The target was the dUMP-forming dCTP deaminase, an enzyme of nucleotide metabolism, and the binder was an 86-residue minibinder of three helices.

Target sequence: MLLSDRDLRAEISSGRLGIDPFDDTLVQPSSIDVRLDCLFRVFNNTRYTHIDPAKQQDELTSLVQPVDGEPFVLHPGEFVLGSTLELFTLPDNLAGRLEGKSSLGRLGLLTHSTAGFIDPGFSGHITLELSNVANLPITLWPGMKIGQLCMLRLTSPSEHPYGSSRAGSKYQGQRGPTPSRSYQNFIRST

Starting binder: MSERERQKIRAMEAFIENVKEGYGELDPEDDEDLMYISNANFLAKELLRRAEGADEETRRRAERYAREIEELFERFMERRERLRRR

Backbone model:
Amino acid sequence: MLLSDRDLRAEISSGRLGIDPFDDTLVQPSSIDVRLDCLFRVFNNTRYTHIDPAKQQDELTSLVQPVDGEPFVLHPGEFVLGSTLELFTLPDNLAGRLEGKSSLGRLGLLTHSTAGFIDPGFSGHITLELSNVANLPITLWPGMKIGQLCMLRLTSPSEHPYGSSRAGSKYQGQRGPTPSRSYQNFIRST
Amino acid sequence: MSERERQKIRAMEAFIENVKEGYGELDPEDDEDLMYISNANFLAKELLRRAEGADEETRRRAERYAREIEELFERFMERRERLRRR
């Protein structure tokens, strides 16, 4: 069940759904706008000829913060990781889905969540996958509305919420844009 | 200069002109309008950089774009700061 603005406010006011910082003006009829944080993770192409998901490549990315009062510039064809300004904490009976904003898409900005779903029990800033598919640069301003979060009520609480030892939770408590930890999937016993 | 490069310059100039013509419609509290005008400001600076060593007319045109958009952008940001502080 998709939560309305009424349901979202109820979950937030009760403390079941955590959003920090919370700005009431960001609540929409069936979603909550999310804002862009000031840290970006840029891929370092000069150190690697390809990306190997089975290998830990710590020097693949670098953290970048734009100078105060200046935007981050996302060039044509460039892919970077961003993060939500807000820290989200989901109860065991809510899942989230991050959506882009259509007006930003018209400028050539694609916005996706790293996981697709934000699982029940997740706590952290959401990592944003930001791509410029246009032929002109795009300026990204820290604090701008960059997407929207839709909340979905599960019919029953998750048996193994995100962050439990059985869930294999790679990103619990993450801060800032978090690079891929796909190599951990290959370390697990089969 | 290649035709592809000329087309890119024309696209940059068209974007800047569109922003200038629509400036009065931009909402200082709208983050999408912020991106829209800041993109124009960045493109105008890029045109100025590309005009280094070009003929006089090309340099003058790039300088005009850079000056005009920067003024509009600074005015937009001042209005935005005032409104968001309220």

The site on the target comprised a helix bearing S103, L104 and L107, strand residues V73, I138 and T139, and loop residues including L136, P137, W141, M144 and K145. The binder met this largely hydrophobic surface mainly with helix 2. All structures and effects on binding described here came from computation, not experiment. Each mutant was compared with its parent, the best design up to that point.

## Mutant 1: A11M and M35V

A11, in binder helix 1, only grazed target L136, while M35, in helix 2, lay against target L104, L107, I138 and M144. The prediction for the pair was an improvement, and this mutant became the parent. M11 reached target N135 and L136, and V35 kept L104 and M144. Binder N39 gained a hydrogen bond to the backbone of target P137, and binder F42 a contact with T139. Either added packing at 11 or reduced bulk at 35 could have been responsible.

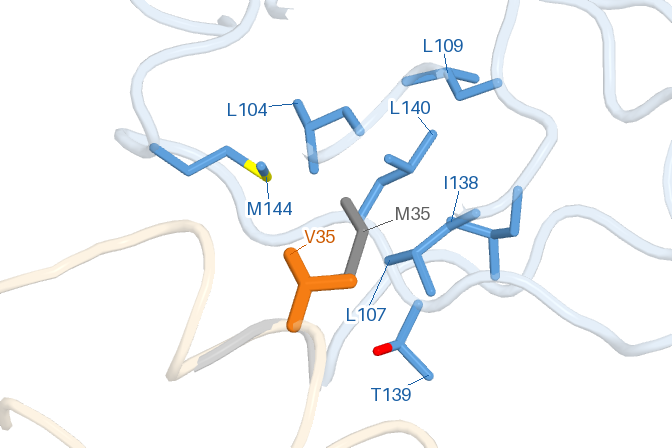
M35V near target L104, L107, I138 and M144, with the old side chain gray, the new one orange and target residues blue. These views use one predicted model apiece and draw its polar contacts as dashes; the text follows the consensus of the predictions, so the two can differ.

## Mutant 2: F42E

F42, in helix 2, rested on target V73, P137 and T139. Putting glutamate there was expected to make binding far weaker, and the parent was kept. The mutant could not be placed on the target with confidence. A carboxylate was probably a poor substitute for a ring covering mostly nonpolar surface.

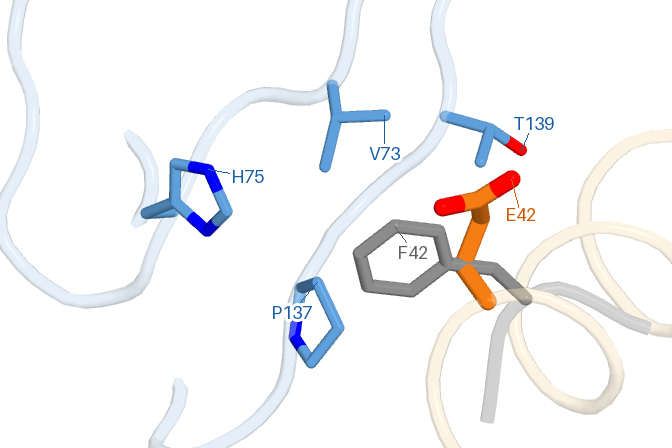
F42E with target V73, H75, P137 and T139.

## Mutant 3: N39S and L43I

In helix 2, N39 hydrogen-bonded to target T139 and the backbone of P137, and L43 touched target L136. The net result was improved predicted binding, so both mutations were carried forward. S39 bonded to the backbone and side chain of T139, and I43 touched both L136 and P137. Binder Y36 now met target L107, and binder F42 met H75. The shorter serine may have let the helix settle closer, although its share could not be separated from that of I43.

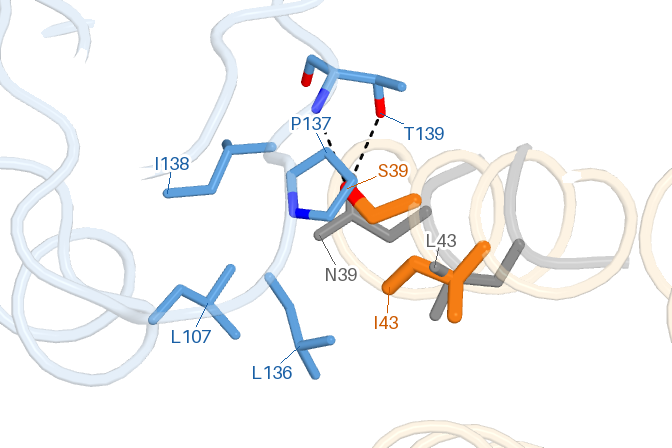
N39S and L43I with target L107, L136, P137, I138 and T139.

## Mutant 4: E32L

E32, early in helix 2, hydrogen-bonded to target S103 and lay against S103 and L104. Leucine weakened the modelled affinity and was not kept. It preserved both packing contacts but could not form the hydrogen bond, whose loss was the likely cost.

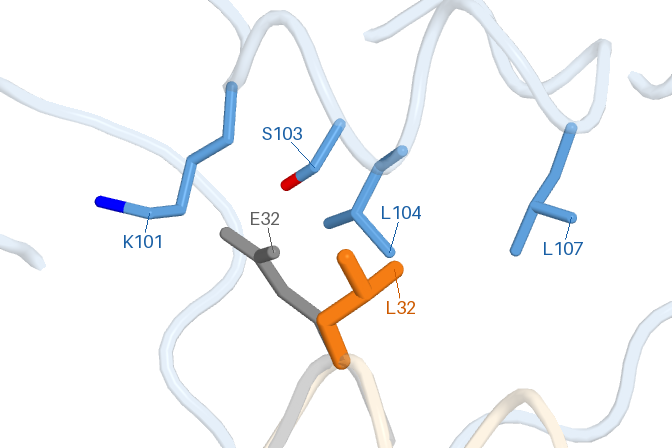
E32L with target K101, S103, L104 and L107.

## Mutant 5: S39A

Binder S39 engaged target T139 through both its hydroxyl and its backbone. The computed verdict on alanine was a large setback, and serine stayed. Only the bond from the binder's backbone survived, and a new contact between binder V35 and target L107 did not compensate. Since alanine is serine without the hydroxyl, the loss probably reflected polar groups on T139 left without a partner.

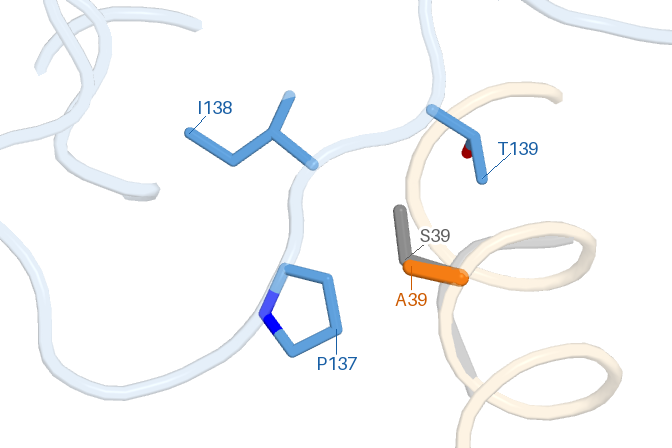
S39A with target P137, I138 and T139.

## Mutant 6: V35F

Binder V35 touched target L104 and M144, and its backbone hydrogen-bonded to T139. Introducing phenylalanine was predicted to make binding much weaker, so valine remained. The ring contacted target L104, L107, L109, I138, T139, L140 and M144, but the backbone bond disappeared. More contacts need not mean a better fit, and this bulky group may have wedged the helix out of position.

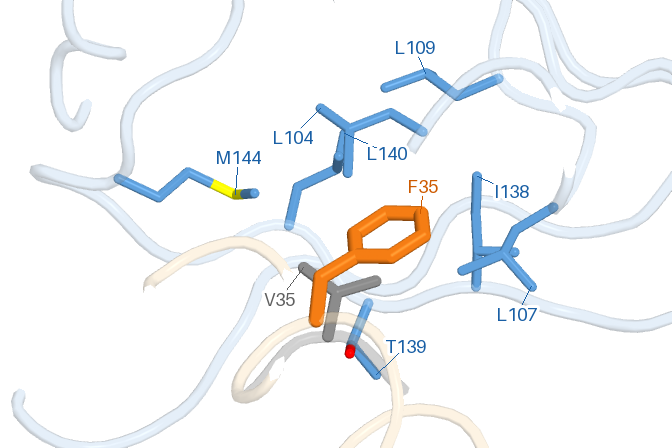
V35F among target L104, L107, L109, I138, T139, L140 and M144.

## Mutant 7: F42M

The ring of binder F42 covered target V73, H75, P137 and T139. Methionine gave far poorer computed binding and was discarded. It held V73 and P137 but lost the other contacts, while binder M12 picked up target L136. Hydrophobicity alone seemed insufficient here, as a flexible chain lacks the broad, flat face of a ring.

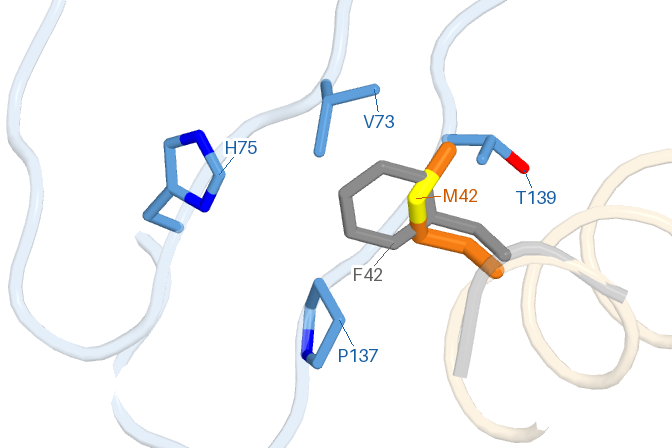
F42M with target V73, H75, P137 and T139.

## Mutant 8: K8R and F73L

K8, in helix 1, had no consistent partner on the target, whereas F73, in helix 3, leaned on target W141. Together the mutations lowered predicted affinity, and neither was retained. R8 merely brushed target N135, and L73 made no lasting contact. Lost aromatic packing against W141 was the more plausible cause, though the pair did not isolate it.

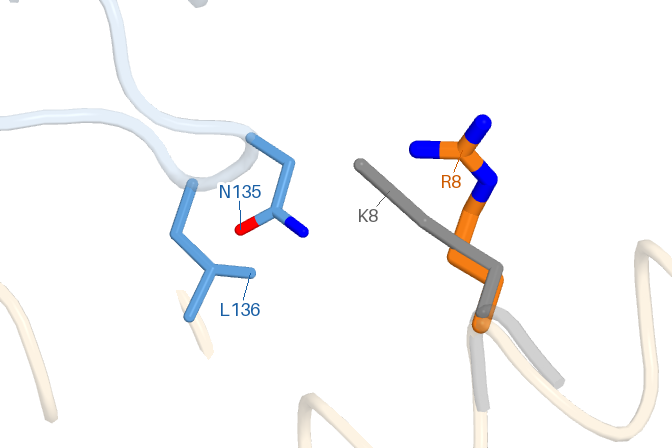
K8R with target N135 and L136.

## Mutant 9: K20M and S39A

K20, in helix 1, lay outside the interface, while S39 was hydrogen-bonded to target T139. In the model this combination was a setback, and the parent stood. M20 also stayed clear of the target. As with S39A alone, the hydroxyl's bonds vanished, probably causing the decline, and binder V35 gained target L107. The contacts did not explain why the penalty was milder this time.

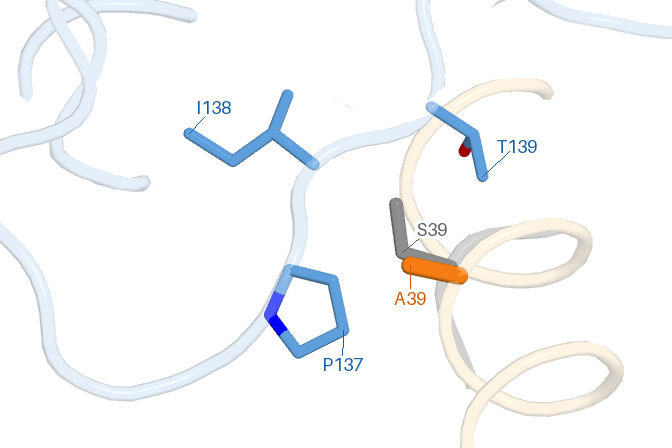
S39A beside target P137, I138 and T139.

## Mutant 10: F15L and Y36S

F15, in helix 1, contacted target L107 and L136, and Y36, in helix 2, also touched L107. Adding both mutations was expected to loosen binding, so they were dropped. L15 retained only L136, and S36 had no stable contact. Uncovering the hydrophobic L107 was a likely cause, to which either mutation could have contributed.

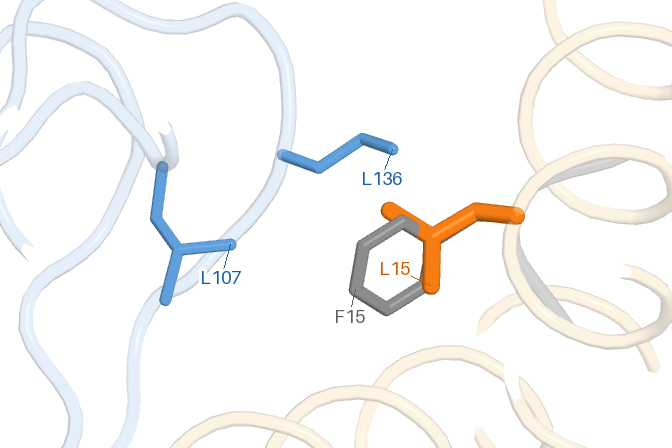
F15L with target L107 and L136.

## Mutant 11: M11A and E32F

Binder M11 lay against target N135 and L136, and binder E32 touched L104 and hydrogen-bonded to S103. On balance, predicted binding was about the same, and the parent was retained. A11 barely reached its neighbours, while F32 lost the hydrogen bond but spread over target S103, L104 and L107. Reaching L107, which leucine at 32 had not done, may have offset the losses, or M11 may have contributed little to begin with.

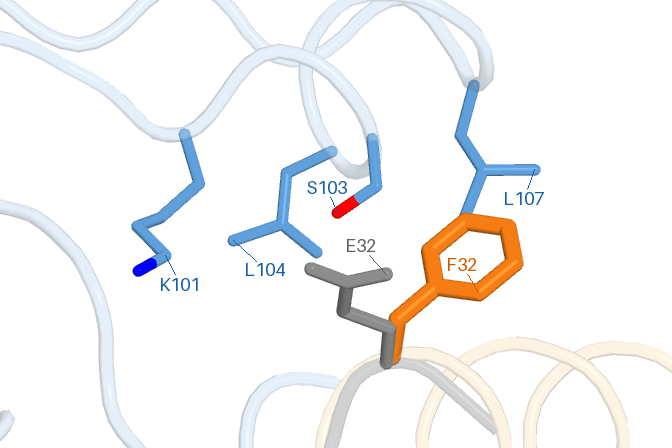
E32F with target K101, S103, L104 and L107.

## Mutant 12: S38G

S38, in helix 2, hydrogen-bonded to target T139 and W141 and sat against the tryptophan. Glycine improved the computed affinity, and this mutant became the parent. G38 only skimmed those residues, so its contacts did not explain the gain, and glycine usually destabilizes a helix. One possibility is that removing the side chain relieved crowding where the helix passed close to the target.

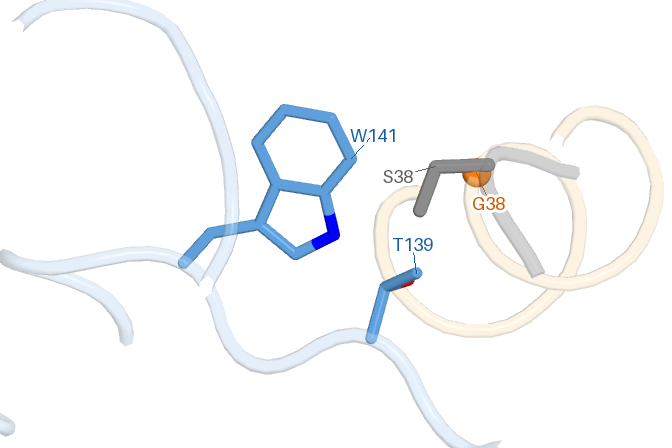
S38G with target T139 and W141.

## Mutant 13: K8Q and D31W

In the new parent, K8 hydrogen-bonded to the backbone of target N135. D31, early in helix 2, touched target M144 and bonded to the backbone of K145. The predicted outcome was a setback, and both mutations were rejected. Q8 preserved its bond, whereas W31 lost the K145 bond and lay on target W141, G143 and M144. Binder M11 also lost target L136, and V35 lost L104, suggesting that the large indole shifted the binder, although D31W was not tested alone.

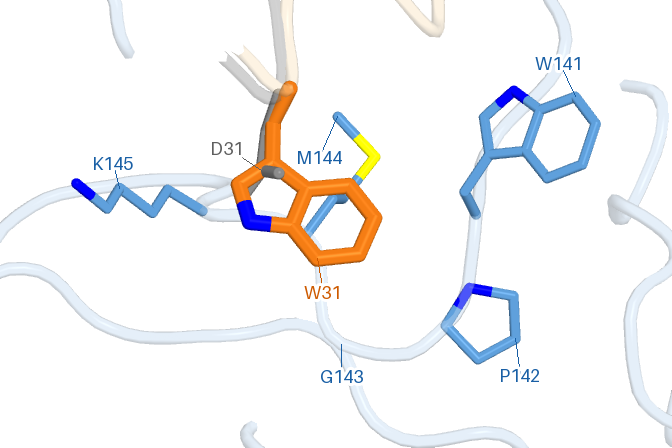
D31W with target W141, G143, M144 and K145.

## Mutant 14: F42Y and R49V

Binder F42 spanned target V73, H75, P137 and T139, while R49, farther along helix 2, had no regular contact. These mutations were expected to make little difference to binding, and the parent was unchanged. Y42 covered the same residues, and V49 stayed off the target. Tyrosine was probably tolerated because it preserved the ring that methionine and glutamate lacked.

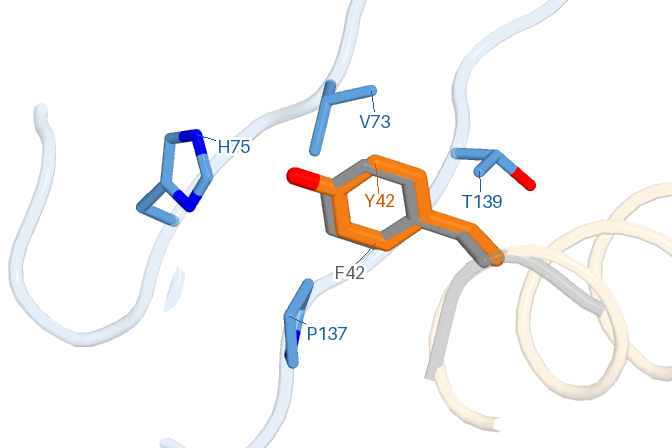
F42Y with target V73, H75, P137 and T139.

## Mutant 15: L34E

L34, in helix 2, rested against target W141. The upshot of glutamate was much poorer modelled binding, so leucine was kept. No reliable bound arrangement emerged from which to read new contacts. Pressing a charge against the indole would presumably have stripped it of water while sacrificing hydrophobic packing.

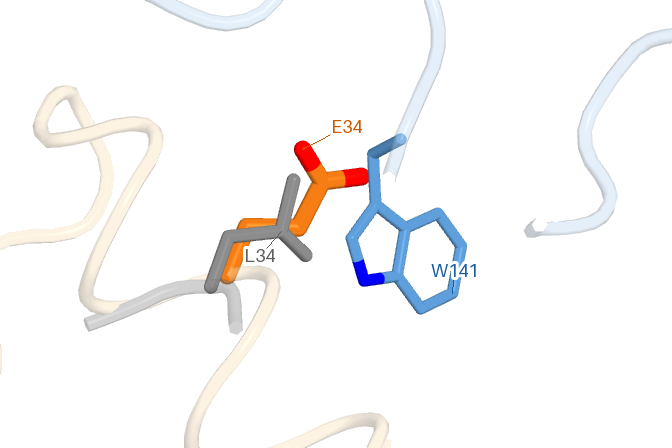
L34E, superimposed on the parent's pose, with target W141.

## Mutant 16: F73R

Binder F73 met target W141 from helix 3. Arginine reduced predicted affinity and was not adopted. Like leucine before it, R73 made no persistent contact with the target, which suggested that an aromatic ring was better shaped to meet W141 from this position.

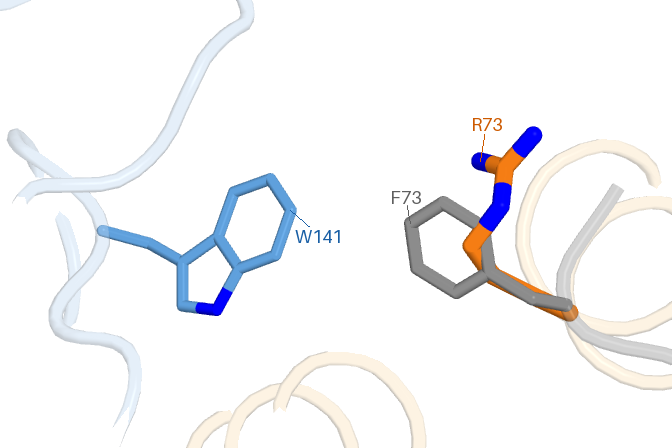
F73R with target W141.

## Mutant 17: S39L and I43L

Binder S39 hydrogen-bonded to target T139, and I43 lay on target L136 and P137. The calculation indicated a severe setback, and the parent stayed. L39 touched P137 but made no bonds to T139, and L43 lost its hold on the target. Binder K8 and M11 also lost target N135, and V35 lost L104. Because leucine at 43 had been accommodated in earlier parents, the bulky, nonpolar L39 was the likelier source of the disruption.

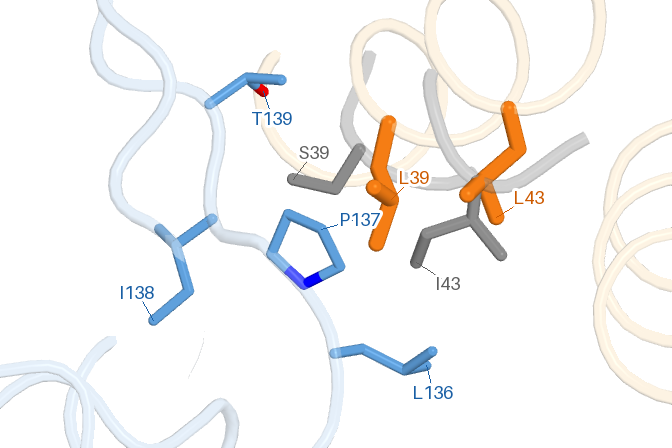
S39L and I43L with target L136, P137, I138 and T139.

## Mutant 18: F42E and F73P

Binder F42 covered target V73, H75, P137 and T139, and F73 touched target W141. Replacing both was predicted to make binding far weaker, and neither change was kept. E42 retained all but H75, while P73 no longer engaged the target. Binder K8 lost its bond to target N135 and Y36 lost L107, although M12 gained L136. F42E alone had been very damaging in an earlier parent, and proline may also have distorted helix 3.

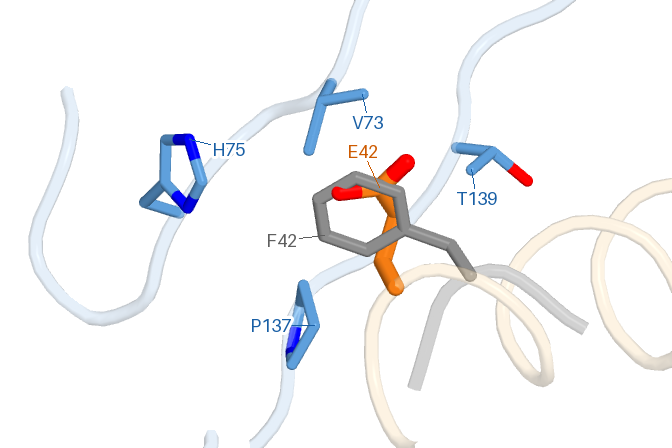
F42E beside target V73, H75, P137 and T139.

## The resulting design

The best design was mutant 12, which carried A11M, M35V, S38G, N39S and L43I. It was predicted to bind far better than the starting binder, and its interface was modelled with confidence.

Final binder: MSERERQKIRMMEAFIENVKEGYGELDPEDDEDLVYIGSANFIAKELLRRAEGADEETRRRAERYAREIEELFERFMERRERLRRR

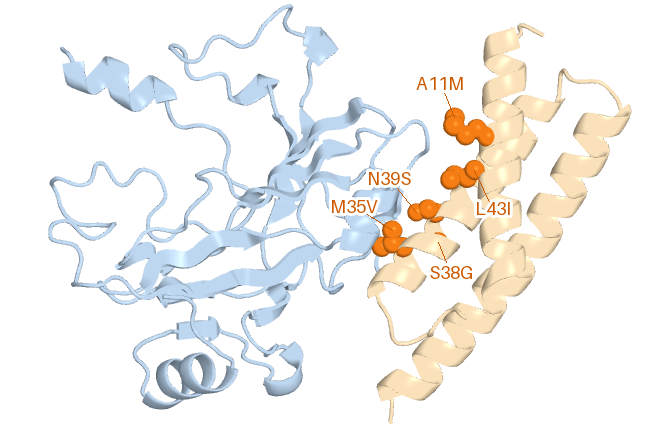
The final complex, with the target pale blue, the binder pale orange and the side chains that differ from the start as orange spheres.

For this target, the predictions favored an interface carried by binder helix 2, with hydrophobic packing around a small polar centre. That centre was serine at 39, hydrogen-bonded to target T139. Around it, they favored an aromatic ring at 42 over target V73, H75 and P137, and leucine at 34 with phenylalanine at 73 against target W141. Glycine was preferred to serine at 38. Valine at 35, isoleucine at 43, methionine at 11 and aromatic residues at 15 and 36 also belonged to the favored surface, though their support came from paired mutations. At the edge, binder D31 and E32 appeared useful as hydrogen-bond partners for target K145 and S103, respectively.

The predictions ran most strongly against negative charge at 34 or 42, loss of the ring at 42, a bulky ring at 35 and nonpolar side chains at 39.